# Substitutions in a minibinder against a DUF4878 domain-containing protein

The target was a DUF4878 domain-containing protein from a Bdellovibrionales bacterium.

Target sequence: MKTKIVVLTLVLFLGSSCNRFSVTHKGKAPDEVVKSFVELSATSKDLSDRRRLADFCAGELRRAFERMTDEAFKLSYTTSQLNIKEFSVVSSAIVERQATVRYRVVVENGTGTDPTLEINEREVELTENRGAWFLENIRPYGSDQIAFTHGMIF

Starting binder sequence: MEESEIRKKKIKAIVSLIKEVKKKIKDKEEEEEFEKELKEKLKKLKKNPNELNLQKLLQFLAFWKALVSD

Structure prediction before any mutation:
């Protein structure tokens, strides 16, 4: 009798843990979150991926994905699959609930038999919320630009 | 085939997005930064009209459009 009650209670706890703060990148370090975001951005296939990308983000970057029209997202992300040859983290720093990740990507620039490789470096600002890191901004590495390179992973 | 039509749609969207963003930017510093980045991306696309350069320009414009829409 009492053993059945304990088992039922355990099942309820397990069921509750799969609930409403369902963020696929919870518990990942800032650089791991950035890598996951960059990979998803490069391999997006349909409109549901816009929500997935927005779920990695906070602030204005999140709002930009949410405000982007279906057609703009399709043309910008889902109609072309670019090939990332390399992703590497240049640096990652955390101060309280803020993080800065600098990364480098190598992307094929061209088609056919003689593609060239393009190297791009980006700086990402992240904020922590309830055990997950969220991207707030992506910009050219080493730039003092006030305006942004939001969502541009290349 | 359909790839050619998708590319035409992308070019048409680029032209439309540029016009929409320019109409909506209110801050002179934002306008200068937009024009600088736009010029650079258009130059790269003109020199090498590959898919990477096209997508970089589209993503840049789509984000600018989304952020100036208030």
């Amino acid at each position: 009798m009492k053993t059945k009650i304990v088992v039922l209670t355990l099942v309820l706890f397990l069921g509750s843990s799969c609930n409403r703060f369902s963020v696929t990148h919870k518990g990942k370090a800032p650089d791991e979150v950035v890598k996951s975001f960059v990979e998803l951005s490069a391999t997006s296939k349909d409109l549901s991926d816009r929500r997935r990308l927005a779920d990695f983000c906070a602030g204005e970057l999140r709002r930009a994905f949410e405000r982007m029209t279906d057609e703009a997202f399709k043309l910008s992300y889902t109609t072309s699959q670019l090939n990332i040859k390399e992703f590497s983290v240049v640096s990652s720093a955390i101060v309280e609930r803020q993080a800065t990740v600098r990364y480098r990507v190598v992307v094929e620039n061209g088609t056919g038999t003689d593609p060239t490789l393009e190297i791009n470096e980006r700086e990402v600002e992240l904020t922590e919320n309830r055990g997950a890191w969220f991207l707030e901004n992506i910009r050219p590495y080493g730039s003092d630009q006030i305006a942004f390179t939001h969502g541009m992973i290349f | 085939m359909e790839e050619s039509e998708i590319r035409k749609k992308k070019i048409k969207a680029i032209v439309s997005l540029i016009k929409e963003v320019k109409k909506k930017i209110k801050d002179k510093e934002e306008e200068e930064e937009f024009e600088k980045e736009l010029k650079e991306k258009l130059k790269k696309l003109k020199k090498n009209p590959n898919e990477l350069n096209l997508q970089k320009l589209l993503q840049f414009l789509a984000f600018w459009k989304a952020l100036v829409s208030d």

All structures and binding effects described here were computed, not measured.

Variant 1. Engineered into the starting design, the first incumbent, p.Lys41Glu, p.Leu58Phe and p.Leu67Val were predicted to loosen binding greatly. Binder Lys41 had rested against target Met152, Leu58 against target Leu75, and Leu67 against target Glu60, Ala64 and Phe148. The variant could not be placed reliably on the target, so disruption of this largely nonpolar packing was only a possible cause.

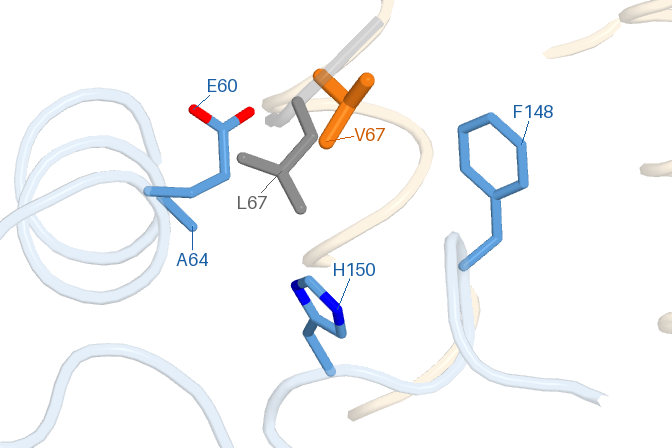
Close-up of p.Leu67Val, with the old side chain gray, the new one orange, and target Glu60, Ala64, Phe148 and His150 blue. Only one of the repeated predictions is pictured each time, with dashes for its possible hydrogen bonds; only those that persist from model to model count as bonds in the text.

Variant 2. With p.Leu52Met, p.Gln59His and p.Ser69Asn, predicted binding was diminished. Binder Met52 kept the leucine's neighbors and added target Val107. Binder His59 retained a hydrogen bond to the target's Ser76 backbone and added one to Gly151, while the backbone of binder Asn69 bonded to target Arg67. These added contacts did not explain the decline.

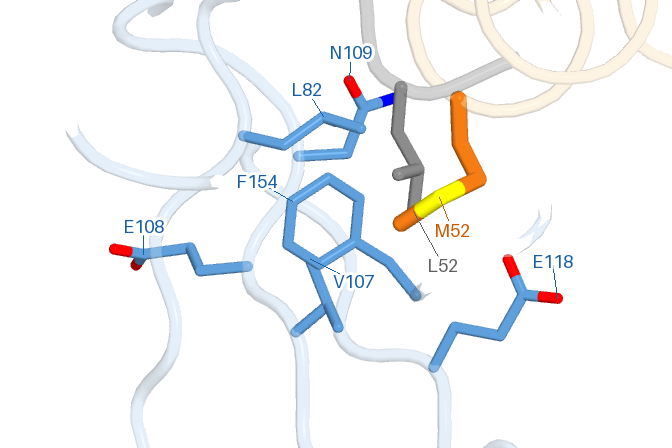
p.Leu52Met beside target Leu82, Val107, Asn109 and Glu118.

Variant 3. Given p.Lys44Leu, p.Leu58Phe and p.Ala62Arg, the binder was expected to bind far worse. Its Lys44 had made no lasting contact, whereas Leu58 and Ala62, on its third helix, had lain against target Leu75 and Met68 respectively. Larger side chains may have crowded that face, but no dependable model of the complex emerged to show it.

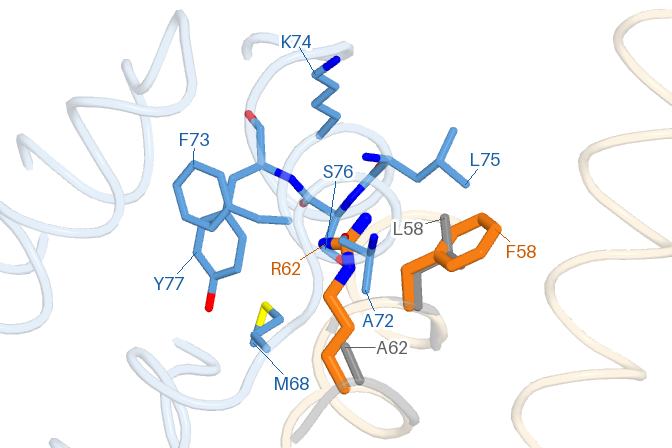
p.Ala62Arg and p.Leu58Phe, laid onto the incumbent's pose, with target Met68, Ala72, Leu75 and Ser76.

Variant 4. Together, p.Lys10Ser, p.Lys44Glu and p.Asn53Leu likely disfavored complex formation strongly. On the binder's first helix, Lys10 had packed against target Leu75 and hydrogen-bonded to target Thr79. Serine, apparently too short for either role, only grazed Leu75. Binder position 44 stayed out of contact, and position 53 lost a faint touch on target Glu118.

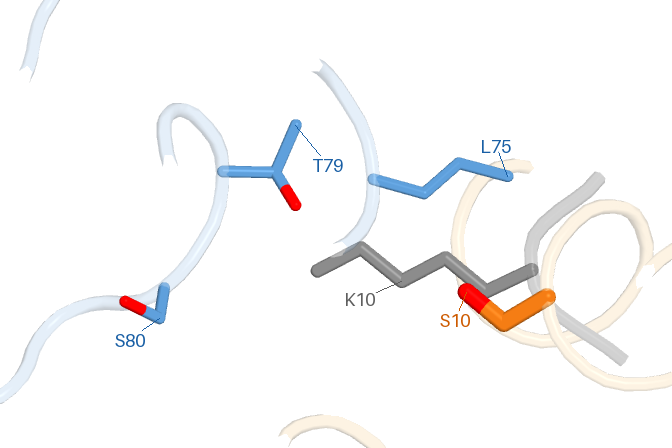
p.Lys10Ser with target Leu75, Thr79 and Ser80.

Variant 5. After p.Lys10Leu, p.Leu58Tyr and p.Gln59Val, the binder was predicted to hold the target far more loosely than the incumbent did. The new aliphatic side chains could not reproduce the hydrogen bonds from binder Lys10 to target Thr79 or from binder Gln59 to the target's Ser76 backbone. Tyrosine also added bulk where leucine had met target Leu75. With no credible bound arrangement, these explanations remained tentative.

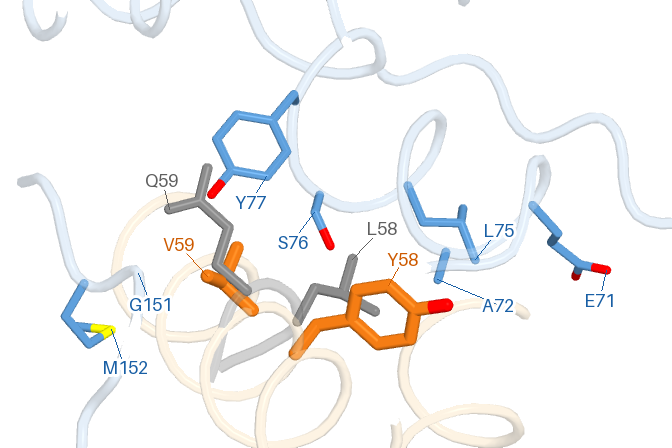
p.Gln59Val and p.Leu58Tyr near target Ala72, Leu75, Ser76 and Tyr77.

Variant 6. What p.Lys10Leu, p.Ala13Ile and p.Leu58Arg produced was much weaker predicted binding. All three original residues had bordered target Leu75, although Ala13 scarcely reached it. Extra bulk and a charge around this nonpolar side chain may have been unfavorable, but the modelled complex was too uncertain to reveal new contacts.

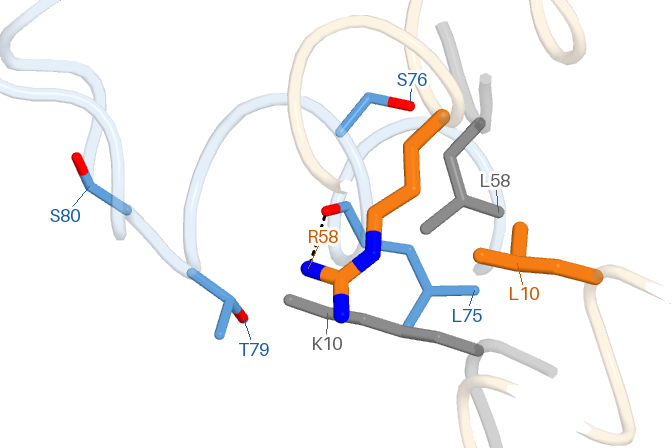
p.Leu58Arg and p.Lys10Leu with target Leu75, Ser76, Thr79 and Ser80.

Variant 7. Introduced into the incumbent, p.Ile6Met, p.Lys56Tyr and p.Ala66Ile loosened predicted binding. Binder Tyr56 exchanged a salt bridge with target Glu118 for packing on target Glu118 and Phe154 and a hydrogen bond to Asn120. Binder Met6 and Ile66 kept their partners, but binder Lys10 lost its packing on target Leu75, as did Ala62 on target Met68. The larger residues may have shifted how the helices sat.

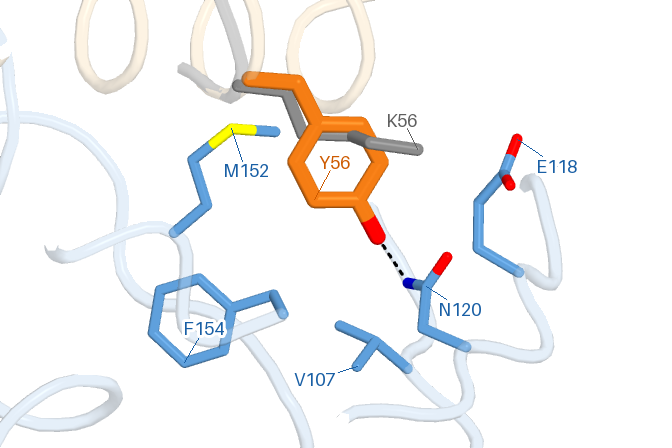
p.Lys56Tyr among target Glu118, Asn120, Met152 and Phe154.

Variant 8. For the mutant carrying p.Ile6Glu, p.Lys56Gln and p.Ala62Glu, computed binding was diminished. Binder Gln56 bonded to the target's Phe154 backbone, and binder Lys44 took over the salt bridge with target Glu118. The new glutamates still lay against target Thr79 and Met68, where partly burying charges without a counter-charge may have been costly.

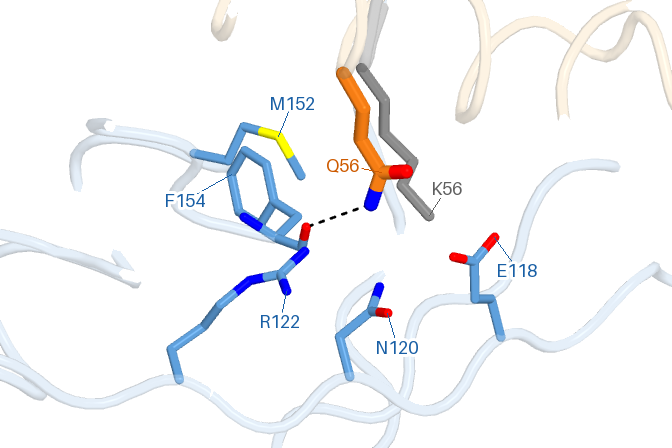
p.Lys56Gln with target Glu118, Asn120, Arg122 and Phe154.

Variant 9. If given p.Glu33Asp, p.Glu51Phe and p.Leu67Gly, the binder was likely to bind far worse. Its Asp33 no longer packed against target Gln145, and its Phe51 lost the hydrogen bond to target Ser80. Binder Gly67 had no side chain to cover target Glu60, Ala64 and Phe148. Losses at these separate sites probably added up.

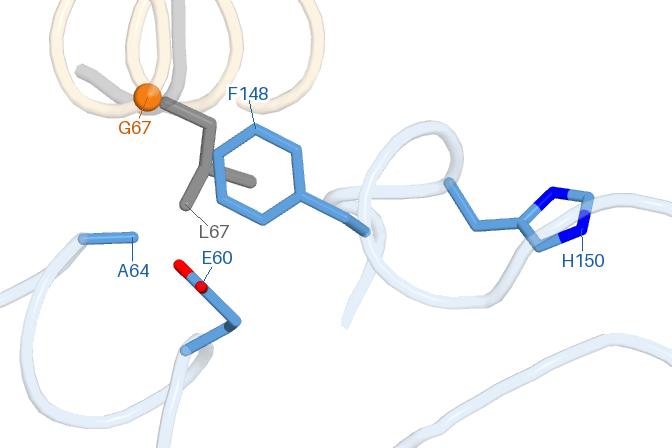
p.Leu67Gly beside target Glu60, Ala64, Phe148 and His150.

Variant 10. The combination of p.Glu33Arg, p.Lys56Tyr and p.Gln59Arg likely favored complex formation, and this variant became the incumbent. Binder Arg59 hydrogen-bonded to the target backbone at Ser41, Ser76 and Ile153, where glutamine had bonded only to Ser76. Its long reach and multiple donors plausibly suited those carbonyls. Binder Tyr56 bonded to target Asn120 and removed a positive charge near target Arg122, while binder Lys44 took up the salt bridge with target Glu118. Binder Arg33 had no steady partner.

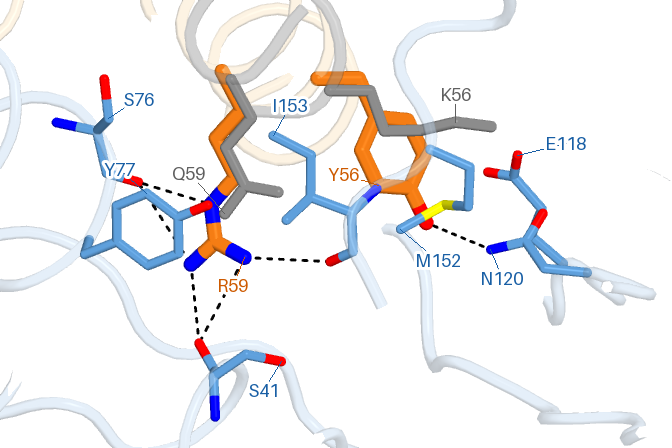
p.Gln59Arg and p.Lys56Tyr with target Ser41, Ser76, Glu118, Asn120 and Ile153.

Variant 11. After p.Lys10Tyr, p.Glu51Tyr and p.Gln55Trp, the modelled hold on the target was far looser than the new incumbent's. Hydrogen bonds disappeared from binder Lys10 to target Thr79 and Ser80, from binder Glu51 to Ser80, and from binder Gln55 to the target backbone at Leu75 and Ser76. The rings at positions 10 and 55 still packed along this stretch, but apparently could not replace its polar pairing.

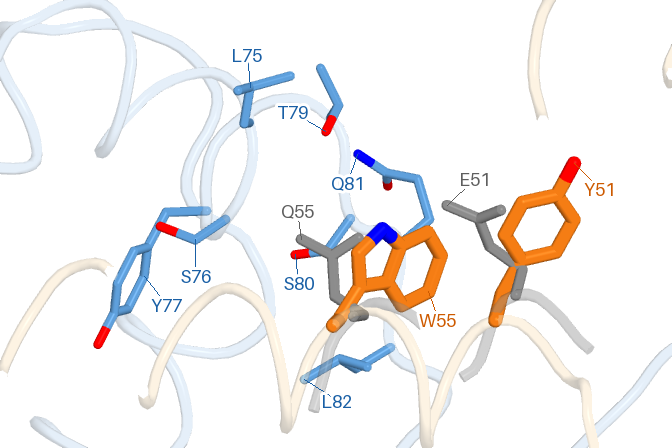
p.Gln55Trp and p.Glu51Tyr near target Leu75, Ser76, Ser80, Gln81 and Leu82.

Variant 12. What p.Arg33Glu, p.Lys36Arg and p.Lys41Leu produced was essentially unaltered predicted binding, and the incumbent stayed. None of these positions on the binder's second helix engaged the target firmly before or after, which probably explained the tolerance. Because glutamate returned to position 33 without evident cost, the gain in variant 10 more likely came from positions 56 and 59.

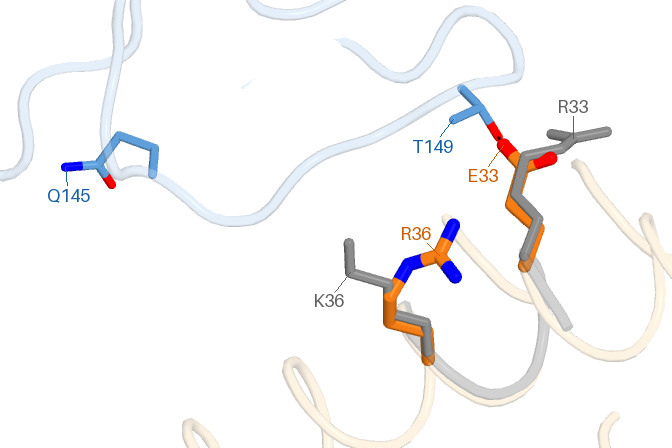
p.Arg33Glu and p.Lys36Arg with target Gln145 and Thr149.

Variant 13. Built into the incumbent, p.Leu58Tyr, p.Ala62Asn and p.Asp70Thr were computed to loosen binding sharply. Binder Tyr58 still met target Leu75 and Ser76, Asn62 traded packing on target Met68 for a hydrogen bond to Ser76, and binder Thr70 settled against target Arg67. Farther away, binder Lys10 and Glu51 lost their respective bonds to target Thr79 and Ser80, suggesting that bulk in the middle of the third helix had displaced the binder.

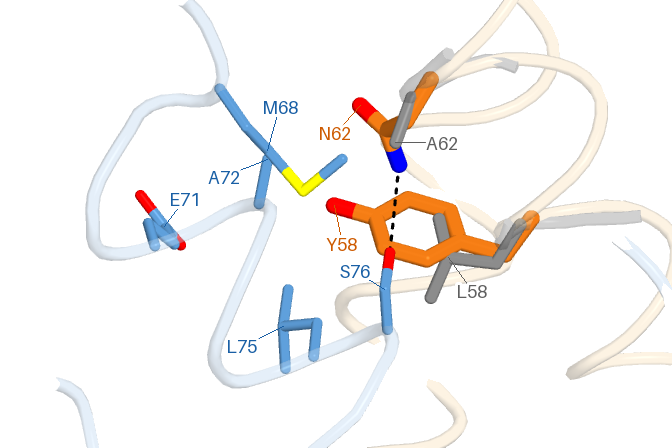
p.Leu58Tyr and p.Ala62Asn beside target Met68, Ala72, Leu75 and Ser76.

Variant 14. With p.Asn53Gln, p.Tyr56Met and p.Arg59Ile, expected binding was diminished. Binder Ile59 still packed against target Ser76 and Tyr77 but could not make arginine's bonds to the backbone, and binder Met56 lost the bond to target Asn120. Target Glu118 gained a hydrogen bond from binder Gln53 but lost its salt bridge with binder Lys44. Nonpolar side chains seemed a poor match for these polar groups.

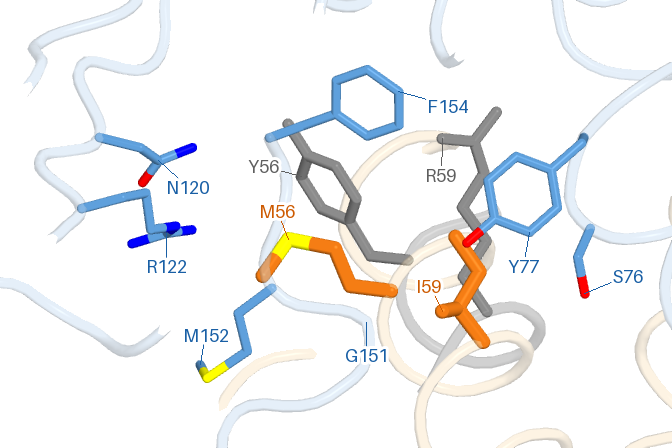
p.Arg59Ile and p.Tyr56Met with target Ser76, Tyr77, Asn120 and Phe154.

Variant 15. Given p.Lys10Met, p.Ala13Val and p.Leu67Asn, the binder was predicted to bind much worse. Its Met10 still touched target Leu75 but lost the bonds to target Thr79 and Ser80, and its polar Asn67 gave up leucine's packing on target Glu60, Ala64 and Phe148. New contacts from binder Val13 and Lys9 to target Glu71 and Leu75 apparently did not compensate.

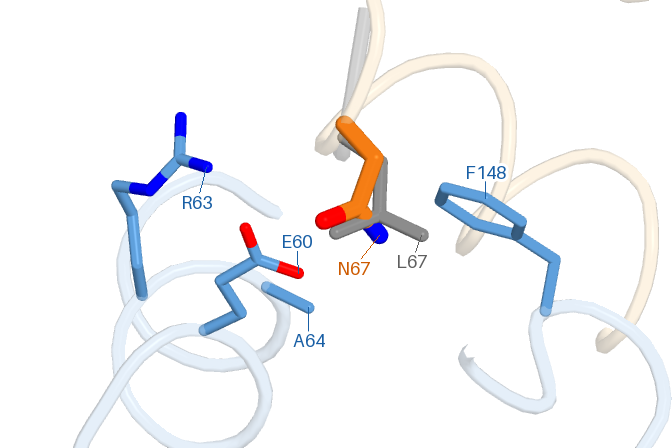
p.Leu67Asn near target Glu60, Arg63, Ala64 and Phe148.

Variant 16. Jointly, p.Lys44Arg, p.Phe63Tyr and p.Lys65Gln likely favored complex formation, and all were carried forward. Binder Arg44 preserved the salt bridge with target Glu118, and binder Gln65 began to brush target Met68, Thr69 and Ala72. Binder Tyr63 packed only against target Ala64 and Phe148, whereas phenylalanine had covered a broader hydrophobic patch including target Leu61, Phe65, Met68 and Tyr77. The contacts offered no clear reason for the gain.

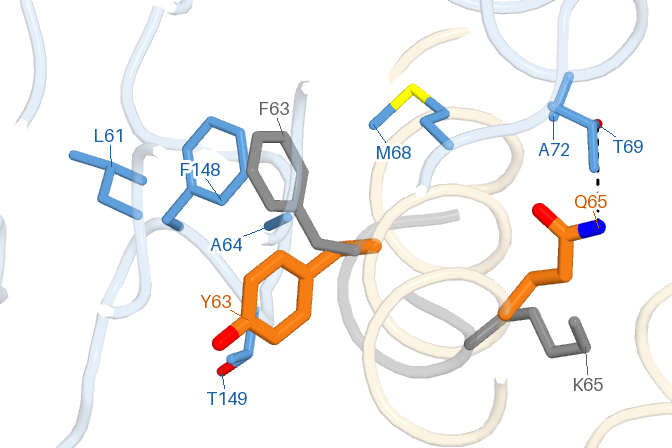
p.Phe63Tyr and p.Lys65Gln with target Leu61, Ala64, Met68, Thr69 and Phe148.

Variant 17. After p.Glu37Asp, p.Gln55Asp and p.Tyr56Arg, the binder was expected to hold on more loosely than the incumbent did. Its Asp37 lost packing on target His150. Its Asp55, unable to donate to a carbonyl, bonded to target Ser80 instead of the Ser76 backbone, and binder Lys10 lost its bonds to target Thr79 and Ser80. Binder Arg56 formed a salt bridge with target Glu118, but repulsion from nearby target Arg122 may have offset it.

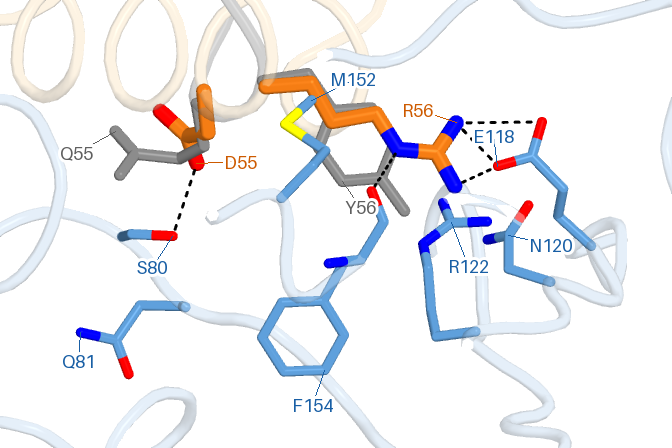
p.Tyr56Arg and p.Gln55Asp among target Ser80, Glu118, Asn120, Arg122 and Phe154.

Variant 18. What p.Glu37Asp, p.Glu51Pro and p.Ala66Gly produced was tighter predicted binding, making this variant the incumbent. Binder position 37 moved from target His150 to Phe148, and binder Arg33 now hydrogen-bonded to that histidine. Binder Pro51 lost the bond to target Ser80, and Gly66 only skimmed target Ala64, Arg67 and Met68, where alanine had packed. Proline may have stabilized the start of the third helix, but no substitution's contribution was isolated.

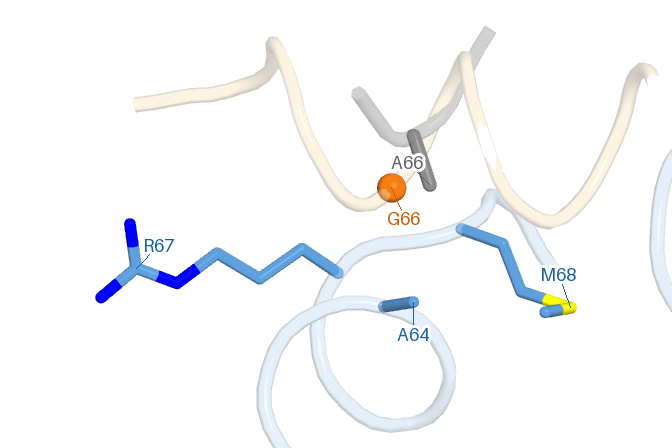
p.Ala66Gly beside target Ala64, Arg67 and Met68.

Variant 18 was the best design overall, with a confidently modelled interface and far better predicted binding than the start. It carried p.Glu33Arg, p.Glu37Asp, p.Lys44Arg, p.Glu51Pro, p.Lys56Tyr, p.Gln59Arg, p.Phe63Tyr, p.Lys65Gln and p.Ala66Gly.

Final binder sequence: MEESEIRKKKIKAIVSLIKEVKKKIKDKEEEERFEKDLKEKLKRLKKNPNPLNLQYLLRFLAYWQGLVSD

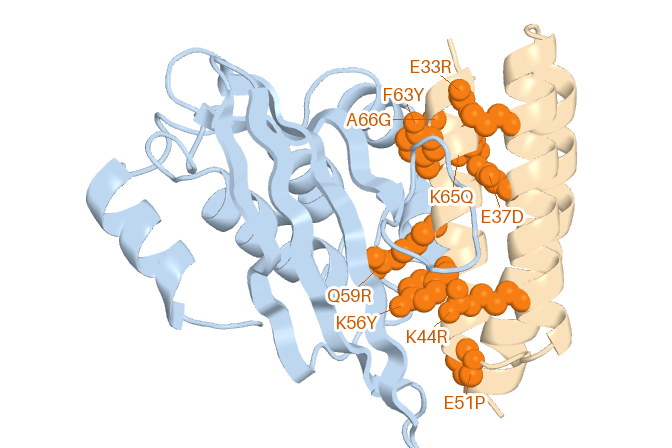
The whole final complex, with the target pale blue, the binder pale orange and the side chains that differ from the start as orange spheres.

The predictions favored an interface carried by the binder's third helix, although grouped substitutions left each position's role an inference. Hydrogen-bond donors suited the target's backbone: binder Gln55 for target Leu75 and Ser76, and binder Arg59 for target Ser41 and Ser76. Tyrosine at binder position 56, bonded to target Asn120, was favored alongside Arg59. Packing came from binder Leu52 near target Val107, an aromatic ring at binder position 63 near target Leu61 and Ala64, and binder Leu58, Ala62 and Leu67. Around these, the preferred design paired binder Lys10 with target Thr79 and Ser80, Arg44 with target Glu118, Asn50 with target Asn109, Gln65 with target Thr69, and Arg33 with target His150.

The predictions disfavored variants that replaced binder Lys10 or Gln55, enlarged Leu58 or Ala62, put a smaller or polar residue in place of Leu67, placed an aromatic ring at position 51, or made position 59 aliphatic. Overall, they favored donors long enough to reach the target's polar groups, with compact nonpolar side chains where the binder lay against target Met68 and Leu75.